Side-chain replacements in a minibinder against an Aquimarina DUF4348 protein

The target is a DUF4348 domain-containing protein from Aquimarina: MKPAFIILVFLISSCQSGNTDLLEKNTYQIVSLLIDEFGTSLKFDHPQGEKKADLDTNSNPTIGINKVLKFTRERLNLSNKKEEKSYLKLLETFNTFREDINLDLKKIKVKEGYNLIFIDTTKTKQEQYNKYDRQLYLSRISFDKNYKKALTTISIKNGGYYLCLLNNIKGNWEIEKSEMLYIY

The starting design is a 71-residue minibinder: SRRRRRLLRRLRREYREIMRDNPDLSEKARRQILDMYQFMVSVIRYPPSVSDDYFADAMDEFIDLMEEAAA

Folding the sequences together gives this model.
Amino acid sequence: MKPAFIILVFLISSCQSGNTDLLEKNTYQIVSLLIDEFGTSLKFDHPQGEKKADLDTNSNPTIGINKVLKFTRERLNLSNKKEEKSYLKLLETFNTFREDINLDLKKIKVKEGYNLIFIDTTKTKQEQYNKYDRQLYLSRISFDKNYKKALTTISIKNGGYYLCLLNNIKGNWEIEKSEMLYIY
Amino acid sequence: SRRRRRLLRRLRREYREIMRDNPDLSEKARRQILDMYQFMVSVIRYPPSVSDDYFADAMDEFIDLMEEAAA
Repeated sequence: MKPAFIILVFLISSCQSGNTDLLEKNTYQIVSLLIDEFGTSLKFDHPQGEKKADLDTNSNPTIGINKVLKFTRERLNLSNKKEEKSYLKLLETFNTFREDINLDLKKIKVKEGYNLIFIDTTKTKQEQYNKYDRQLYLSRISFDKNYKKALTTISIKNGGYYLCLLNNIKGNWEIEKSEMLYIY
Repeated sequence: SRRRRRLLRRLRREYREIMRDNPDLSEKARRQILDMYQFMVSVIRYPPSVSDDYFADAMDEFIDLMEEAAA
């Protein structure tokens, strides 16, 4: 076995360990960001000239989330092929996931005042309507090699199913664009 | 447009009727019905790129969902 091959094997092992830590860190930053952004506000209210519907902003909303980041069996396609090539590659990666990832609720850091719990799927629809102020269903997250761009989806129960394109600016994740794909 | 205004009037009427007929709803159930109503208002104003039939079916389904949440 040649020395160069041995060196490559060692480097790959080191990268895999570092990537696992970075993957987890960036995953929970994005999960926390998505919950903050989709938890209580409707993103579709007209930004100007329309009064936002009067939601009780003084309550501590109970946000239900799924226990796992779900993979999607059906392939997603971008509606606009003018998107950057980096996002097209991320979509291809997203479409290859075949395993769910368990969430650890303790690693999710959301805005003060949110009561974050897992959705109890054993409850009836009426019990769920009485338990949660909103229910969010999160999906697997595809990242580029350098953790600069990410792609995922999120749905609001009895609301929209959204494709989210994210960028990392100076260590801070932001939603660059969200697009509603379906009404759920 | 005239169609969108008609759809908005229908949606508001159904929402008001549901809330009037169910005064003892929990706070959480009322919030979810309000969220569904507000979501559909935004969809009527800024419709996604879907067929008219899909859109009409989705609106009828959401009215049924609001009634279900109130049951």

Every structure and change in binding described here is predicted by computation, not measured.

Each variant is built on the template, the best design so far, which at the outset is the starting design. With the template as the baseline, Tyr54→Met greatly lowers predicted affinity. Tyr54, in binder helix 3, only grazes target Tyr182 and Ile183, and the variant cannot be placed reliably on the target. A flexible methionine may substitute poorly for a rigid ring, but such light contacts do not explain so large a loss.

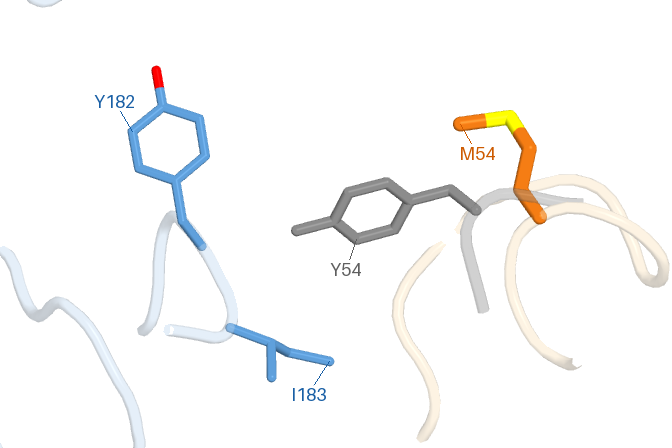
Tyr54→Met laid onto the template's pose near target Tyr182 and Ile183, with the old side chain gray, the new one orange and target residues blue. Only one of the repeated predictions is pictured each time, with dashes for its possible hydrogen bonds; the text follows the consensus of the predictions, so the two can differ.

In the variant with Ala29→Leu and Pro48→Gln, binding is expected to decrease sharply relative to the template. Ala29 in binder helix 2 scarcely reaches target Tyr129 and Asn130, while the binder's loop residue Pro48 rests against target Met180 and Ile183. No dependable arrangement emerges for the variant. Polar glutamine may suit that hydrophobic patch badly and loosen the loop, though the leucine could also contribute.

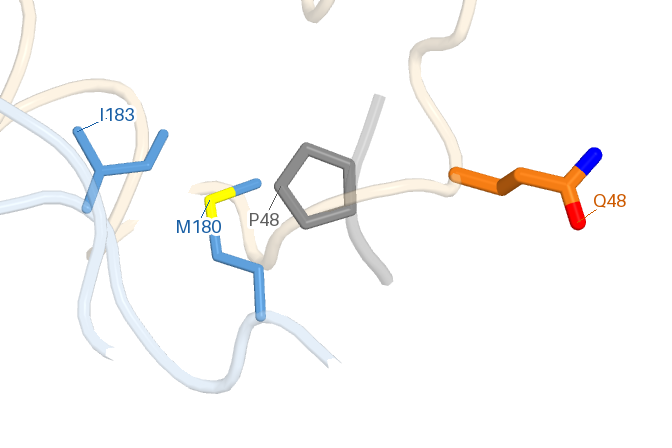
Pro48→Gln laid onto the template's pose, with target Met180 and Ile183.

If the binder undergoes Gln32→Asn, Leu34→Lys and Phe39→Leu, its complex is predicted to form far less readily. All three positions lie in helix 2. Gln32 hydrogen-bonds to the backbone of target Tyr129 and Tyr132, Leu34 meets target Leu55, and Phe39 covers target Gly159, Gly160, Met180 and Ile183. Glycines leave room for a flat ring to approach the backbone closely. The new contacts are uncertain, and the lost ring, shortened amide or added charge could each be responsible.

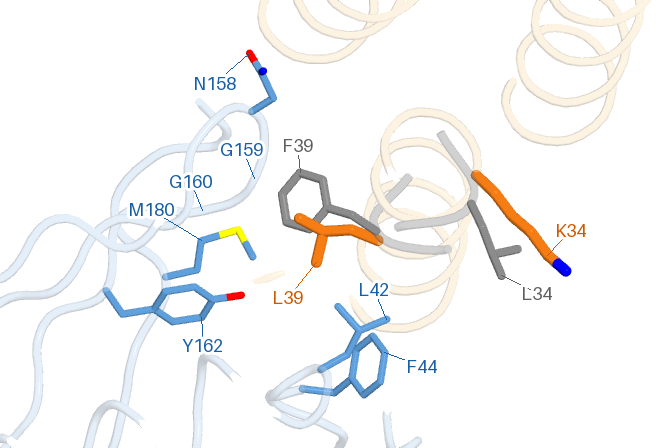
Phe39→Leu and Leu34→Lys, with target Leu42, Phe44, Gly159, Gly160 and Met180.

Against the template, Glu27→Arg, Gln38→Ile and Phe62→Thr together lower predicted affinity. In binder helix 2, Glu27 sits near the like charge of target Asp56, and Gln38 brushes target Leu42. Phe62 in helix 3 lies against target Asn158, Ile183 and Tyr184. The variant's placement is unresolved, but losing the large ring plausibly outweighs any relief of charge repulsion.

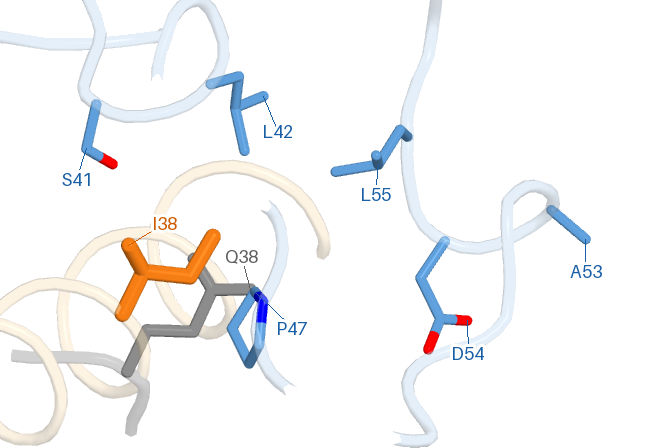
Gln38→Ile, with target Ser41, Leu42, Pro47 and Leu55.

Once Glu27→Asn, Glu68→Lys and Ala71→Gln are introduced, binding is expected to fall far below the template's. Glu68 in binder helix 3 forms a salt bridge with target Lys125 and hydrogen-bonds to target Tyr129, whereas the binder's terminal Ala71 hardly meets target Gln126. Asn27 removes a charge near target Asp56, but Lys68 would face another lysine. That repulsion is a reasonable suspect, although there is no trustworthy model of the complex to confirm it.

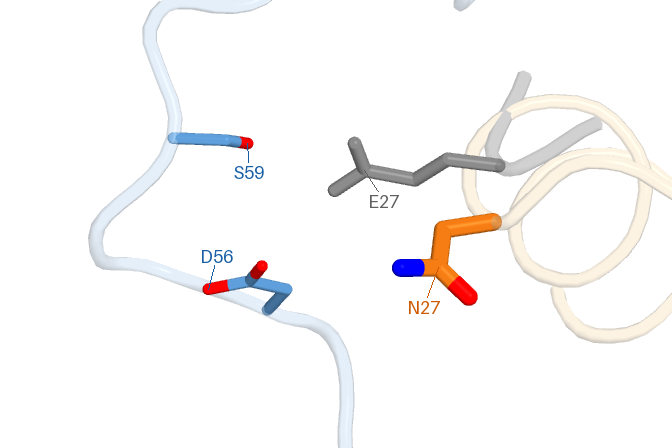
Glu27→Asn laid onto the template's pose, with target Asp56 and Ser59.

If the binder undergoes Glu27→Met alone, the complex is predicted to form about as readily as before. Methionine removes the like-charge pairing with target Asp56 and settles against that residue and target Leu55. The repulsion therefore seems to cost little, and the template keeps Glu27.

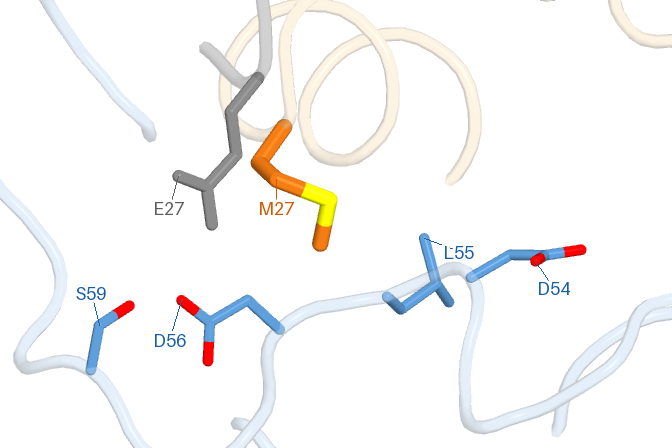
Glu27→Met, with target Asp54, Leu55, Asp56 and Ser59.

Relative to the template, Asp35→Asn, Phe62→Gly and Glu68→Phe greatly lower computed affinity. Asp35 in binder helix 2 pairs with target Arg134, much as Glu68 pairs with target Lys125. The variant neutralizes both acids and exchanges a contacting ring for glycine, which tends to destabilize helices. It finds no convincing fit, and the loss cannot be divided among the replacements.

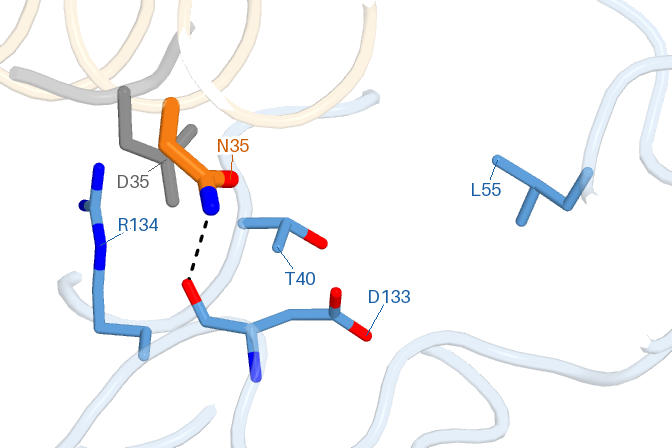
Asp35→Asn, with target Thr40, Leu55, Asp133 and Arg134.

For the variant carrying Asp35→Leu, Glu68→Asp and Ala71→Asp, binding is expected to decrease. Leucine cannot keep the salt bridge to target Arg134, Asp68 may be too short to reach target Lys125 and Tyr129, and Asp71 adds charge at the binder's tip. These are inferences from the template, since the variant's bound geometry is uncertain.

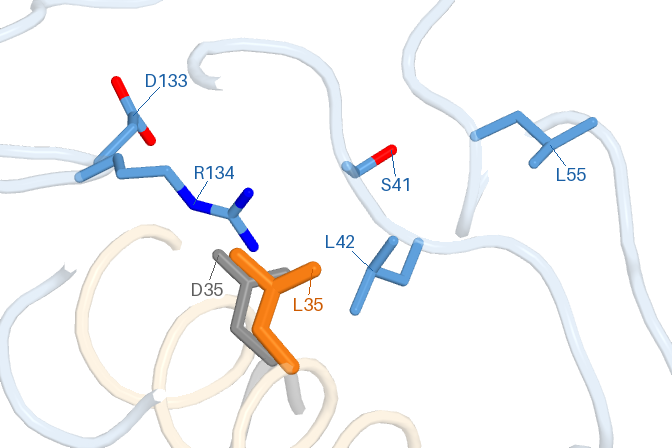
Asp35→Leu, with target Ser41, Leu42, Asp133 and Arg134.

If the binder takes on Ala29→Arg and Val50→Phe, its complex is predicted to form much more readily. Where alanine scarcely reaches, Arg29 hydrogen-bonds to target Gln126 and Asn130 and lies along target Tyr129. In the binder loop, Val50 has no lasting contact, but Phe50 spreads over the target strand at Met180, Leu181, Tyr182 and Ile183.

Both larger side chains appear to reach surface that matches their chemistry, so neither can take sole credit. The gain comes even though binder Ser26 loses its hydrogen bond to target Asn130 and binder Lys28 loses contact with target Lys131 and Tyr132. This variant becomes the template.

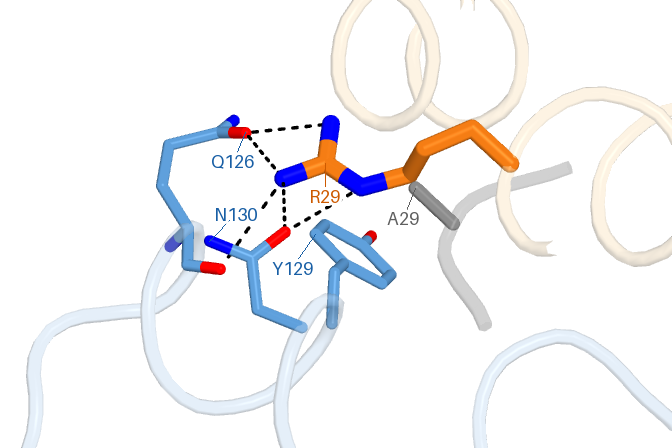
Ala29→Arg, with target Gln126, Tyr129 and Asn130.

With this template as the baseline, Lys28→Arg raises predicted affinity. The lysine, in binder helix 2, touches target Asn130 and forms a salt bridge with target Asp133. Arginine keeps both interactions and adds hydrogen bonds to the backbone of target Asn130 and Lys131. Its broad guanidinium group can serve several acceptors at once, which probably explains the gain. Arg28 is carried forward.

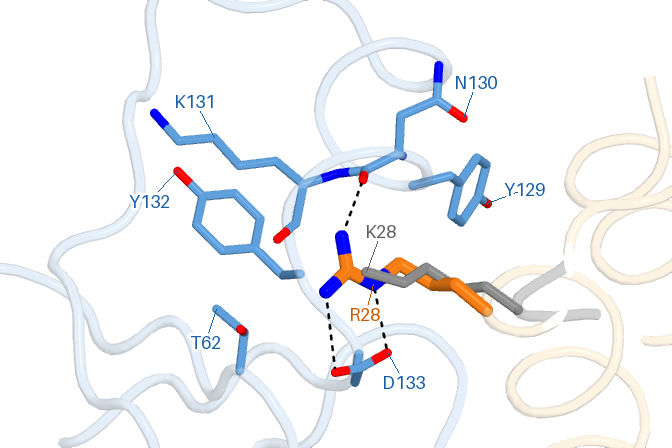
Lys28→Arg, with target Asn130, Lys131, Tyr132 and Asp133.

Once Arg31→Lys and Tyr54→His are made, binding is expected to drop steeply relative to the template. Arg31 in binder helix 2 also bridges to target Asp133, whereas Lys31 holds no steady contact. Tyr54 now hydrogen-bonds to the backbone of target Ile183, while His54 merely rests on target Tyr182. Each seemingly conservative replacement removes a polar link, and a new contact between binder Val43 and target Ile183 apparently fails to compensate.

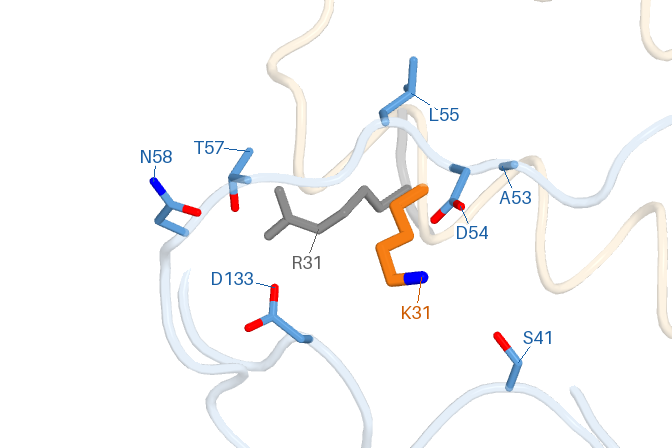
Arg31→Lys, with target Asp54, Leu55 and Asp133.

If the binder undergoes Arg28→Glu, Tyr37→Ile and Gln38→Ile, all in helix 2, the complex is predicted to form far less readily. Tyr37 has no regular partner and Gln38 only skims target Ser41 and Asp45. Suspicion thus falls on Glu28, which would repel target Asp133 and cannot donate arginine's hydrogen bonds. The variant has no reliable placement, however, and the isoleucines may also matter.

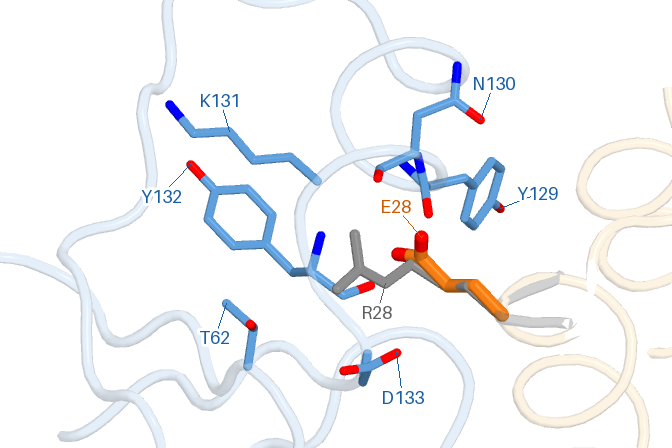
Arg28→Glu laid onto the template's pose, with target Asn130, Lys131 and Asp133.

Compared with the template, Phe62→Tyr lowers modelled affinity. Both rings contact target Asn158 and Ile183, and tyrosine adds a hydrogen bond to the backbone of that asparagine. The contacts alone do not explain the loss. Stripping water from the hydroxyl may cost more than the new bond returns.

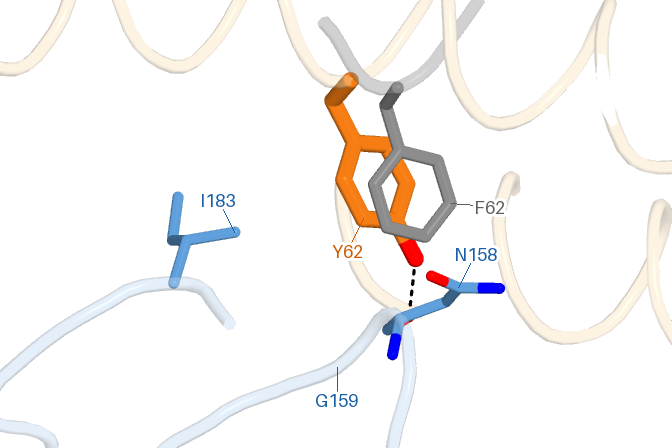
Phe62→Tyr, with target Asn158, Gly159 and Ile183.

In the variant with Arg29→Trp and Ala69→Tyr, binding is expected to decrease greatly. Trp29 keeps a hydrogen bond to target Asn130 but lacks arginine's bonds to target Gln126. In binder helix 3, Tyr69 retains alanine's contact with target Tyr129 and adds a hydrogen bond to target Asn158. Nearby, binder Gln32 no longer rests on target Tyr129, and binder Glu68 loses its backbone hydrogen bond to target Gln126, suggesting that the bulky rings disturb their neighbors.

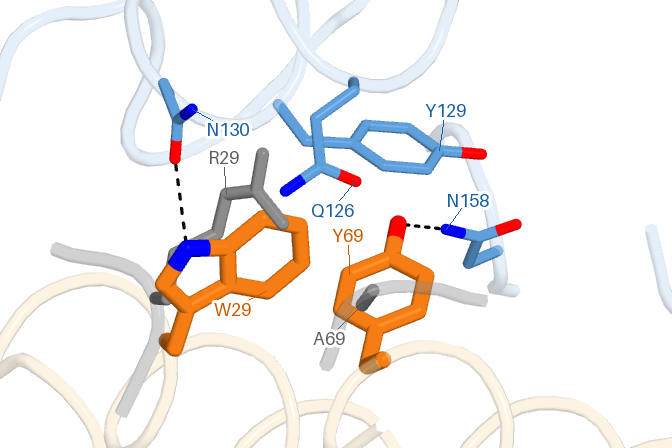
Arg29→Trp and Ala69→Tyr, with target Gln126, Tyr129, Asn130 and Asn158.

If the binder receives Tyr37→Phe, its complex is predicted to form about as readily as the template's. Neither ring engages the target consistently, so the hydroxyl appears dispensable. The replacement is not kept.

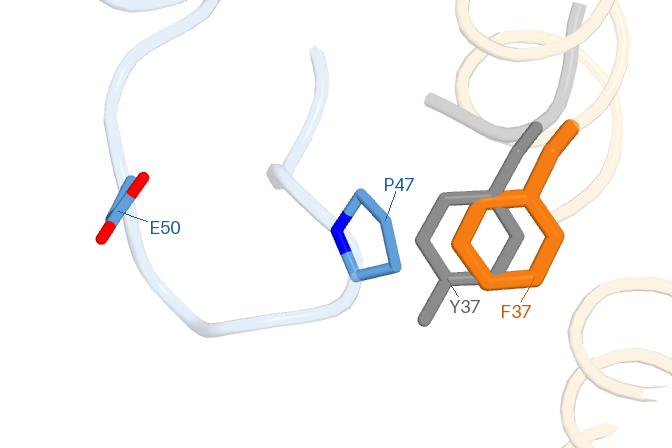
Tyr37→Phe, with target Pro47 and Glu50.

Taking the template as the baseline, Tyr15→Val, Arg45→Lys and Glu68→Phe lower predicted affinity. Position 15 in binder helix 1 trades contact with target Glu50 for target Pro47. In helix 2, Lys45 gains a salt bridge to target Asp45 that arginine lacks. Phe68 still lies against target Lys125 and Tyr129, but without glutamate's salt bridge and side-chain hydrogen bond. Those losses may dominate, although binder Met40 and Pro48 also lose hydrophobic contacts.

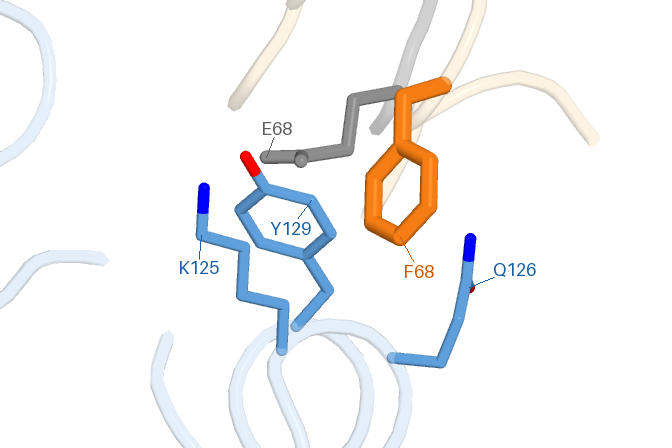
Glu68→Phe, with target Lys125, Gln126 and Tyr129.

Once Tyr37→Arg, Asp57→Arg and Ala69→Val are introduced, binding is expected to increase relative to the template. Unlike either ring tried there, Arg37 forms a salt bridge with target Glu50. Position 57 in binder helix 3 has no steady partner before or after, and Val69 preserves the contact with target Tyr129. Binder Leu34 also gains contact with target Leu42 and binder Asp35 bonds to the backbone of target Ser41, while binder Phe39 loses touch with target Ile183. The salt bridge is a plausible cause, but it is not tested alone. All three replacements are kept.

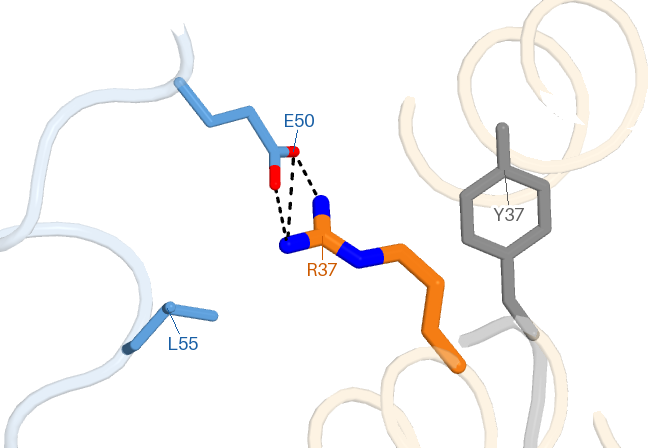
Tyr37→Arg, with target Glu50 and Leu55.

The best design overall combines Lys28→Arg, Ala29→Arg, Tyr37→Arg, Val50→Phe, Asp57→Arg and Ala69→Val. It has a confidently modelled interface and is predicted to bind far better than the starting design.

Its sequence is: SRRRRRLLRRLRREYREIMRDNPDLSERRRRQILDMRQFMVSVIRYPPSFSDDYFARAMDEFIDLMEEVAA

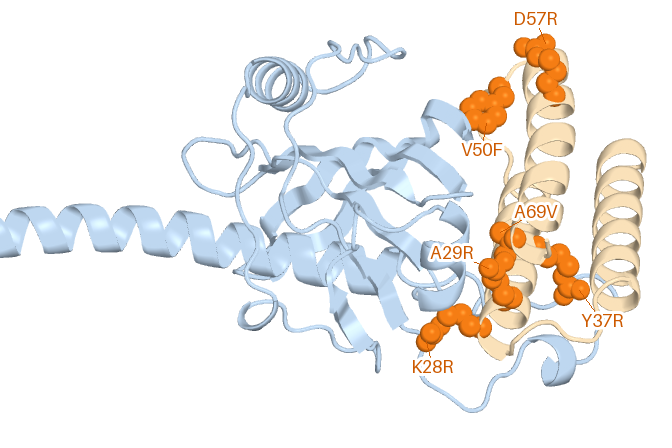
The whole final complex, with the target pale blue, the binder pale orange and side chains that differ from the start as orange spheres.

For this target, the predictions favor long hydrogen-bond donors along binder helix 2: arginines at 28 and 31 facing target Asp133, arginine at 29 reaching target Gln126 and Asn130, and glutamine at 32 bonding to the target backbone. They also favor matched charges, with binder Arg37 opposite target Glu50, binder Asp35 opposite target Arg134 and binder Glu68 opposite target Lys125. The target surface from Asn158 to Gly160 and from Met180 to Ile183 appears to want rings, supplied by binder Phe39, Pro48, Phe50, Tyr54 and Phe62, while a small hydrophobic residue at 69 suits target Tyr129.

The predictions disfavor variants that reverse or remove the paired charges, shrink the contacting rings, add a hydroxyl at 62, or place bulky aromatics at both 29 and 69. The preferences for arginine at 28 and phenylalanine at 62 rest on single replacements, as does that for tyrosine over methionine at 54. The others are inferred from combined replacements and modelled contacts, and are less certain.